The surface we set out to examine was a patch of loops and helices on uracil-DNA glycosylase, where aromatic and aliphatic side chains lay among charged ones. An antibody Fv covered it, using both its heavy and light chains.

The target sequence, possibly just one domain of the protein, was: MIDYKHKKCKWFPVCPMKFYREQGKIDESWIQQYCFGNWTACVRYQKEEAGIYHPDNMMPDGHINSKLK

The starting antibody was: VH: EVQLLESGGGLVQPGGSLRLSCAASGFTFSHYYMSWVRQAPGKGLEWVSSIRPGGDITYYADSVKGRFTISRDNSKNTLYLQMNSLRAEDTAVYYCARVSSRSGAPPEGREVWGQGTTVTVSS VL: QAVLTQPASLSASPGASASLTCTLRSGINVGDELIYWYQQKPGSPPQYLLRYFTDSDKQQGSGVPSRFSGSKDASANAGILLISGLQSEDEADYYCMIHYRTGMVFGGGTKLTVL

Predicted starting complex, target first:
């Protein structure tokens, strides 16, 4: 069976990036580039799939945004 | 091994308040997204509220928004639901659940539900 | 109108298969959703069965027999729970769930009868 390409990260509904965007705390470009774009390159996605804890303020590129709480 | 134990249910009059607790054991509680789900007698499952690991990001169903407050104390491995302005339609078994997370978890980090605690709102 | 729709009941014979559907509302694409399935027997809390995203991205619940499996029907915009080799203990209520907007959304549940 061929896996269908899907348009967004399966974890997006529960991801803190969704909520930070909704609160105006991060730029929409993070969502478009990773969550709705190249989600396999998202470090949050990679750690989630590997079962590795990552804090809510870790951005899709892996850096910690200390201004987010 | 992994356990979620709800408490704090009881009989209360409309307009009253109750605080539910959920004691967690057997896993690193502070790493997990946690939820409350309820089930009215003879009815299906209804999501109530959820809270992210850090405790600062919370979510509520429209039916409880403004009346219920979810919180957690990661130092005590305990999840809470403060229920105010209770109504008859809040009568249900309330379940504590560790849902949607497999981050940081061993193979047994799959979804887990507690036994439930019963809230009855009646005159 | 409902985000998730499940038939209220389904009957099937011992040894047969049951295909339980969870249809998503127009505007929500089943291909984008992680579908969770739960079994609930009378007097007990719900039990996590499995979740399904794709054939290469799925998870069986602890102790859940392999005769329980998930799939999707894209043309019907539905998640599917397949129970093969039905046994009398499979008689239960079955719920689907997705993470949607800010929370969790459950289907109304299907009561499976094995006769």
């Amino acid at each position: 069976m061929i896996d269908y390409k899907h348009k967004k990260c399966k974890w997006f509904p529960v991801c803190p990036m969704k909520f930070y965007r909704e609160q105006g705390k991060i730029d929409e470009s993070w969502i478009q580039q990773y969550c709705f774009g190249n989600w396999t390159a998202c470090v949050r996605y990679q750690k989630e799939e590997a079962g590795i804890y990552h804090p809510d303020n870790m951005m899709p590129d892996g850096h910690i945004n200390s201004k987010l709480k | 091994e992994v356990q979620l134990l709800e408490s704090g249910g009881g009989l209360v009059q409309p307009g009253g308040s109750l605080r539910l607790s959920c004691a967690a054991s057997g896993f690193t509680f502070s790493h997990y997204y946690m939820s409350w789900v309820r089930q009215a007698p003879g009815k299906g499952l209804e999501w109530v509220s959820s809270i992210r690991p850090g405790g600062d990001i919370t979510y509520y169903a429209d039916s409880v928004k403004g009346r219920f407050t979810i919180s957690r104390d990661n130092s005590k491995n305990t999840l809470y639901l403060q229920m105010n302005s209770l109504r008859a339609e809040d009568t249900a078994v309330y379940y504590c659940a560790r849902v949607s997370s497999r981050s940081g978890a061993p193979p047994e980090g799959r979804e887990v539900w507690g036994q439930g605690t019963t809230v009855t709102v009646s005159s | 109108q409902a985000v998730l729709t499940q038939p209220a009941s389904l009957s099937a014979s011992p040894g047969a298969s049951a295909s339980l559907t969870c249809t998503l509302r127009s505007g929500i694409n089943v291909g984008d959703e992680l579908i969770y399935w739960y079994q609930q027997k009378p007097g007990s809390p719900p039990q996590y069965l499995l979740r399904y995203f794709t054939d290469s991205d799925k998870q069986q619940g602890s102790g859940v027999p392999s005769r329980f499996s998930g799939s999707k029907d894209a043309s019907a915009n539905a998640g599917i729970l397949l129970i093969s080799g039905l046994q009398s203990e499979d008689e239960a209520d079955y719920y689907c769930m997705i993470h949607y907007r800010t929370g969790m959304v459950f289907g109304g549940g299907t009561k499976l009868t094995v006769l």

Every structure and binding effect here came from computation, and none was measured. I'll call antibody residues heavy or light, so any residue without that label is the target's. Numbering runs sequentially along each chain, not by an antibody scheme.

Relative to the starting design, our first running best, heavy S100→M, heavy R102→P and light S56→P made an equivalent predicted binder. The heavy proline rested against W11, V14 and E48, where the arginine had made only glancing contacts, while the other mutated sites contributed little. The extra packing brought no net gain, and the start was kept.

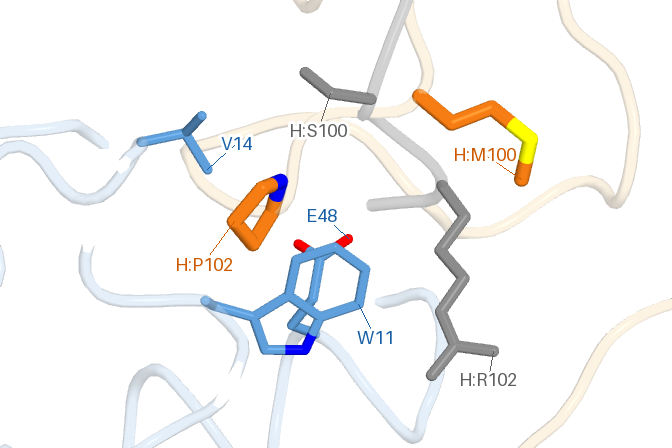
Heavy R102→P and S100→M appear by target W11, V14 and E48, with the old binder laid onto the new pose, old side chains gray, new ones orange and target residues blue. Each close-up shows one of several predicted models, with close polar atoms joined by dashes; the discussion ignores those that don't recur across predictions.

In the heavy H31→N candidate, the predicted hold on the target was weaker. The histidine had lain against Y53, and with asparagine the complex could not be placed reliably. That suggested a ring suited this aromatic neighbor better than a small amide did. The histidine stayed.

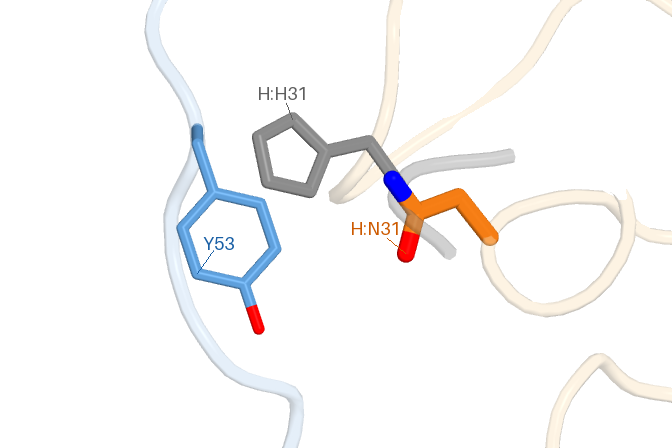
Heavy H31→N is shown beside target Y53.

Once heavy S103→I and light D57→K were introduced, the antibody was predicted to bind far more loosely. The serine had skimmed E48 and the stretch from G51 to H54, and the aspartate had formed a salt bridge with K10. Lysine facing lysine was a plausible problem, as was isoleucine's bulk, but no dependable pose emerged to distinguish them. Both were dropped.

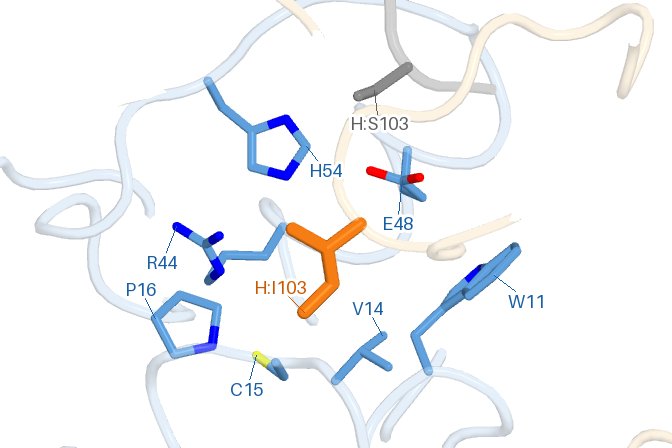
Heavy S103→I is laid onto the earlier pose, near target W11, V14, R44, E48 and H54.

For light L34→Y, T54→I and R101→Y, the computed binding outlook was strongly negative. The leucine had packed against W11, the threonine had grazed D3, and the arginine's backbone had hydrogen-bonded to K18. The tyrosines may have crowded the interface, but the new pose was too uncertain to tell. None was retained.

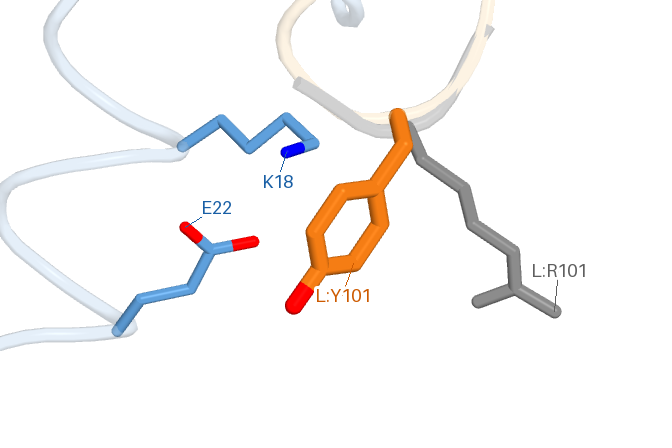
Light R101→Y is laid onto the earlier pose, near target K18 and E22.

The candidate with heavy P53→R, light L34→Q and light R101→G was predicted to bind better. Where proline had only brushed target D56, arginine made a salt bridge with E48 and a hydrogen bond to the H54 backbone. Glutamine preserved the W11 packing and added both packing on K10 and a hydrogen bond to its backbone. Glycine kept the K18 bond, which needed no side chain. The new polar contacts probably helped, though no mutation was tested alone. All three entered the running best.

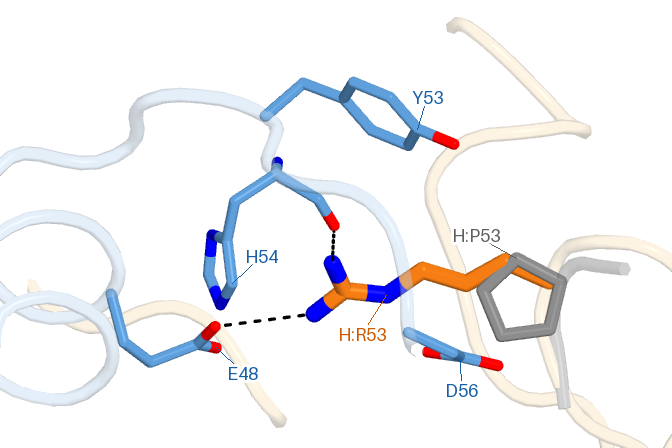
Heavy P53→R is shown with target E48, Y53, H54 and D56.

With light F53→Q, the antibody likely ranked far below the running best as a binder. This CDR-L2 phenylalanine had leaned on H6 and K10, and glutamine left no trustworthy pose. A flat, nonpolar face presumably suited the histidine ring and lysine's hydrocarbon stem. Phenylalanine remained.

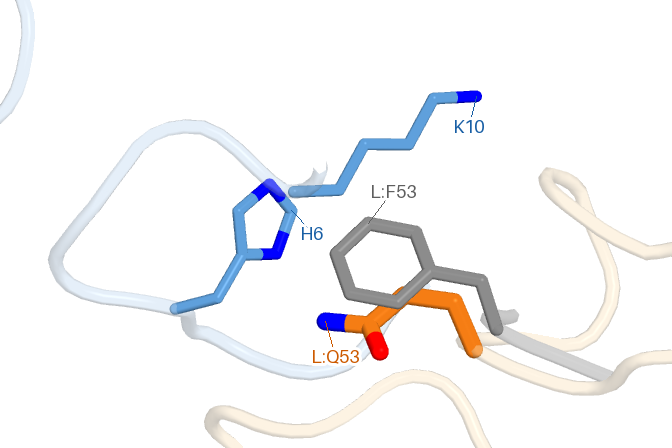
Light F53→Q is laid onto the earlier pose, beside target H6 and K10.

Relative to the running best, heavy Y33→W with light D57→K made a far poorer predicted binder. Tyrosine had packed against V14 and hydrogen-bonded to its backbone, while aspartate had paired with K10. The candidate could not be positioned with confidence and was discarded. This charge reversal had now accompanied two large losses, which made it a suspect without clearing the tryptophan.

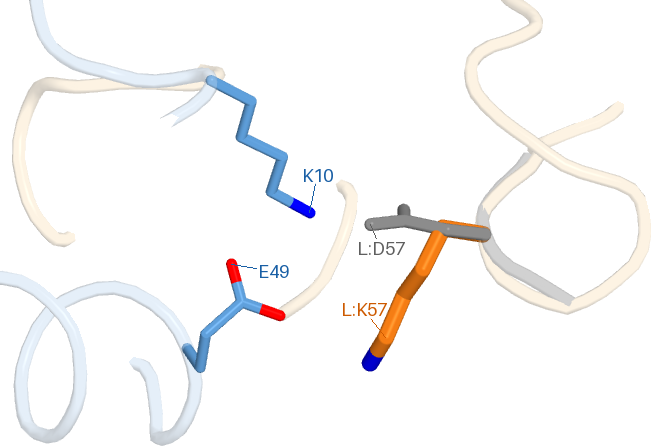
Light D57→K is laid onto the earlier pose, near target K10 and E49.

In the candidate carrying heavy R53→N, heavy S103→H and light H99→V, the modelled hold was much weaker. Asparagine lost the arginine's links to E48 and H54. Elsewhere, heavy Y33 lost its V14 packing and heavy R102 its backbone bond to E48. The new histidine's backbone bonded to E48, and valine reached P13 as well as V14, but these apparently could not compensate. The running best stood.

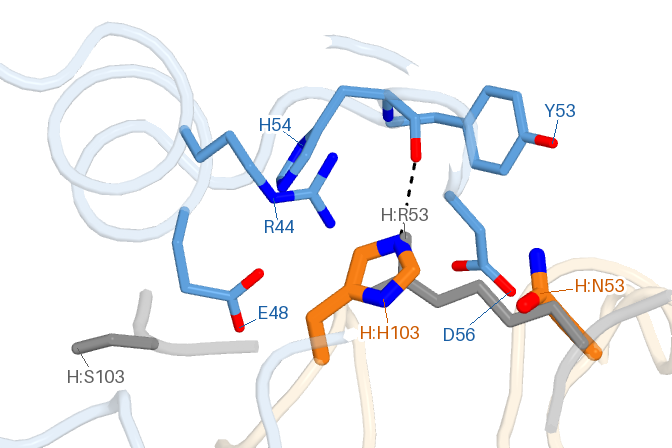
Heavy S103→H and R53→N appear near target E48, Y53, H54 and D56, with the old binder laid onto the new pose.

Once heavy S30→T was made, the antibody was expected to bind about as before. Either side chain merely grazed Y53, so an extra methyl group probably had little to act on. Serine was kept.

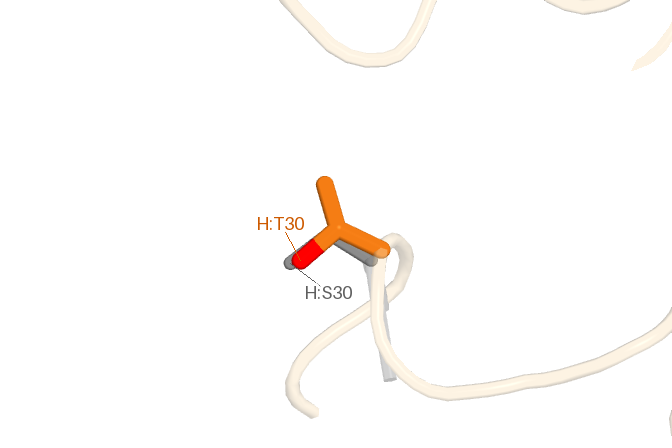
Heavy S30→T is shown, with no target residue close enough to draw.

For heavy H31→F, heavy A105→K and light D57→W, the predicted binding outlook was negative. Neither new heavy residue held a steady contact, so the histidine's Y53 packing was gone. Tryptophan still lay against K10 and bonded to the K8 backbone, but gave up the salt bridge. The pose shifted: light D32 gained salt bridges with K8 and R21, while heavy Y33 left V14 and heavy I57 left F19 and Y20. That seemed a poor exchange, and nothing was carried forward.

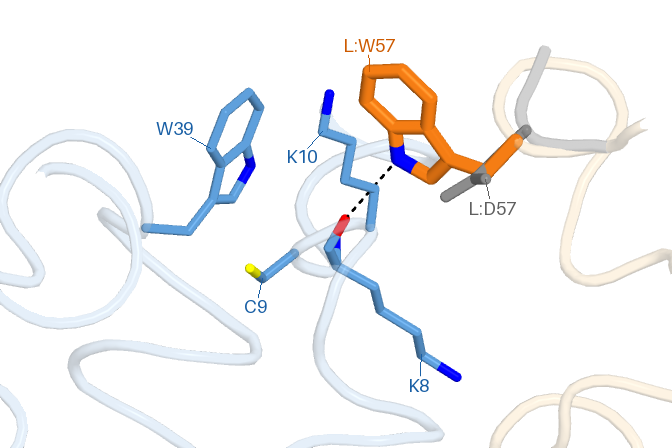
Light D57→W appears near target K8, C9, K10 and W39, with the old binder laid onto the new pose.

The heavy D56→G and S101→D candidate was computed to bind better. Glycine gave up a faint contact with K69, and the new aspartate sat near the like-charged E48, which hardly explained a gain. However, heavy I57 gained packing on P16, and heavy S103 a hydrogen bond to E49, so the benefit may have come indirectly, through loop adjustments. Both mutations joined the running best.

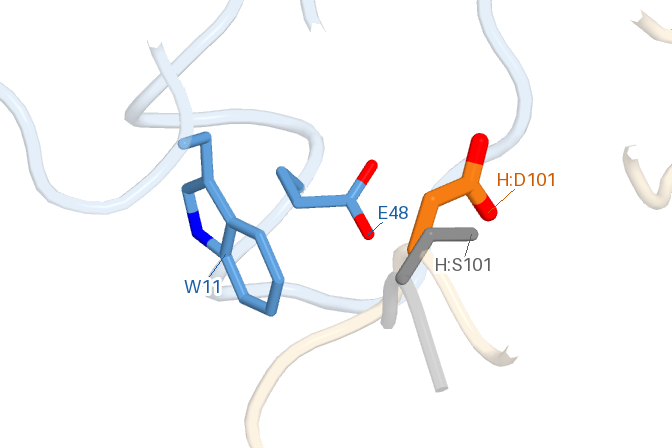
Heavy S101→D is shown with target W11 and E48.

With heavy H31→F, I57→M and D101→N, the antibody likely ranked below the running best as a binder. Phenylalanine maintained the Y53 packing, and asparagine removed the like charge near E48. Methionine, though, covered only P16 and F19, whereas branched isoleucine had also reached Y20 and target D56. That narrower coverage was a possible cause, although not an isolated one. All were set aside.

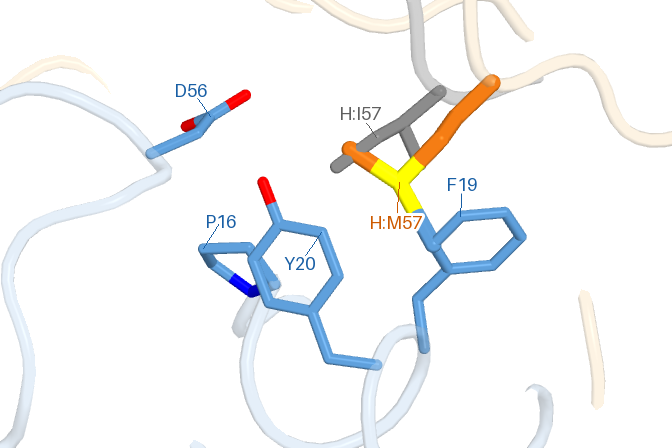
Heavy I57→M is shown with target P16, F19, Y20 and D56.

Relative to the running best, light F53→H made a poorer predicted binder. Histidine kept the K10 contact but lost H6, and light D32 lost its hydrogen bond to the K7 backbone. Together with the glutamine result, this pointed to a preference for a larger, nonpolar ring, and phenylalanine stayed again.

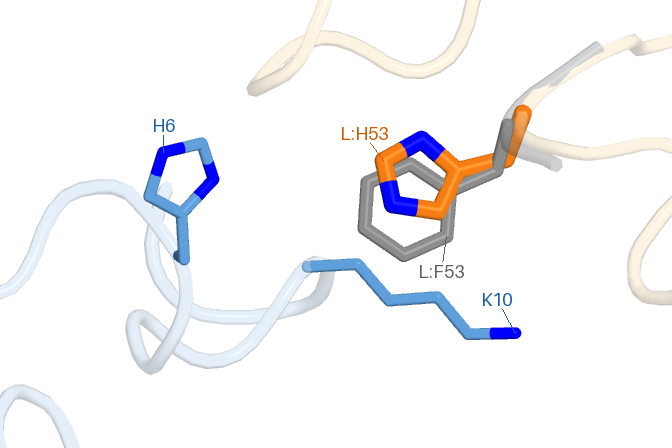
Light F53→H is shown beside target H6 and K10.

In the light Q34→W candidate, the predicted hold was weaker. Tryptophan reproduced glutamine's contacts with K10 and W11, so these did not explain the result. Nearby, light D32 lost its contacts with K7 and K8, suggesting that the bulk disturbed CDR-L1. Glutamine was retained.

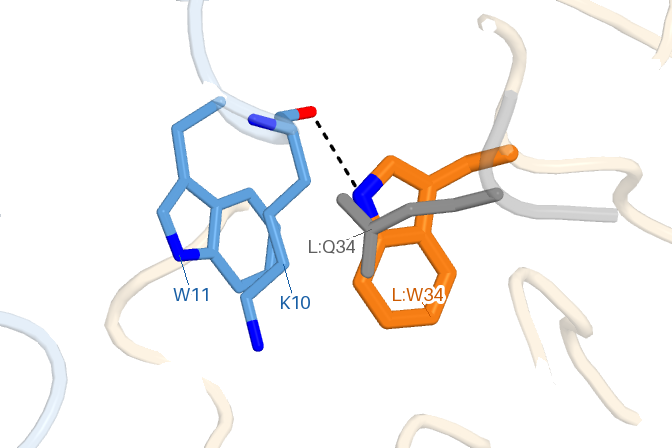
Light Q34→W is shown with target K10 and W11.

Once light D55→I was introduced, the antibody was predicted to bind much as before. Aspartate had scarcely reached I2, whereas isoleucine packed against D3 and bonded to it through its own backbone. Light S56 also gained a hydrogen bond to D3. Contacts near the end of the target chain apparently added little, and the running best was unchanged.

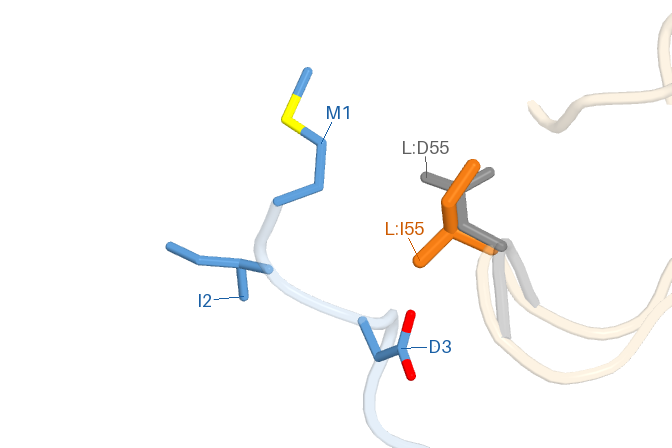
Light D55→I is shown with target M1, I2 and D3.

The heavy R52→Y candidate was predicted to bind better. Arginine had formed a salt bridge with target D56 but sat near the positive R44. Tyrosine preserved the bond to the V14 backbone and the P16 packing, and added packing on V14. Heavy Y33 also gained a bond to that backbone, and heavy R53 engaged target D56, although some packing on E48 and K8 was lost. A neutral ring with a hydroxyl plausibly suited this nonpolar spot while easing repulsion, and the mutation was adopted.

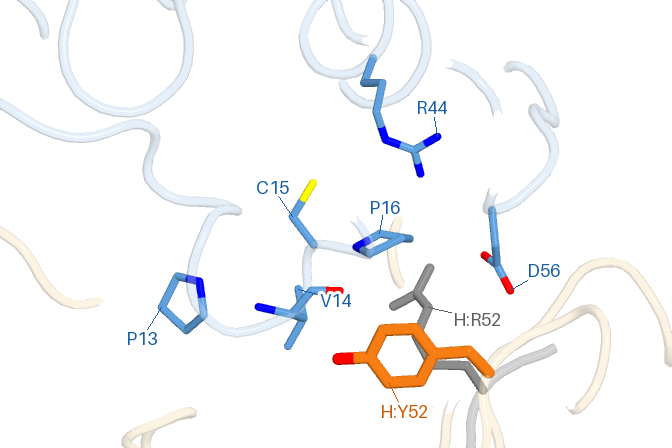
Heavy R52→Y is shown with target V14, P16, R44 and D56.

That candidate was the overall best, predicted to bind far better than the start. It carried heavy R52→Y, P53→R, D56→G and S101→D, with light L34→Q and R101→G.

Its sequence was: VH: EVQLLESGGGLVQPGGSLRLSCAASGFTFSHYYMSWVRQAPGKGLEWVSSIYRGGGITYYADSVKGRFTISRDNSKNTLYLQMNSLRAEDTAVYYCARVSDRSGAPPEGREVWGQGTTVTVSS VL: QAVLTQPASLSASPGASASLTCTLRSGINVGDEQIYWYQQKPGSPPQYLLRYFTDSDKQQGSGVPSRFSGSKDASANAGILLISGLQSEDEADYYCMIHYGTGMVFGGGTKLTVL

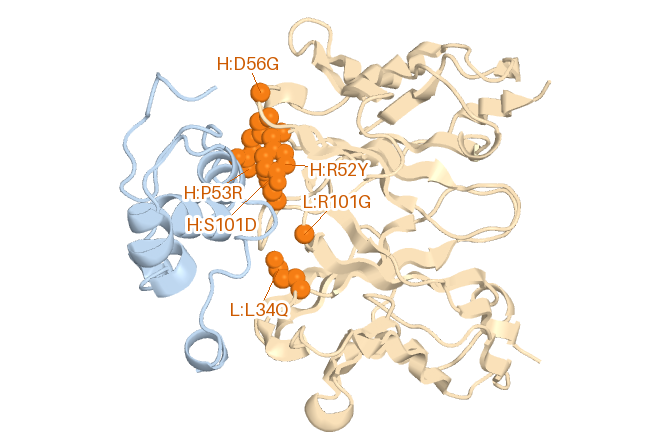
The whole final complex shows the target in pale blue and the antibody in pale orange, with side chains that differ from the start as orange spheres.

So what did this target want? Around V14 and P16, the predictions favored tyrosines that both packed and hydrogen-bonded, at heavy 33 and 52, with branched heavy I57 covering P16, F19 and Y20. They favored a long positive side chain at heavy 53 for target E48 and D56, histidine at heavy 31 against Y53, and small, polar heavy S103 beside E49. Around K10, they favored negative light D57, nonpolar aromatic light F53 and hydrogen-bonding light Q34. At light 101, backbone alone could reach K18. Several of these preferences rested on grouped mutations and remained tentative.

The predictions argued against polar replacements at light 53, bulky aromatics at light 34, and combinations that sacrificed the salt bridges of light D57 or heavy R53. They also offered little reward for extra contacts at the target's N-terminal edge.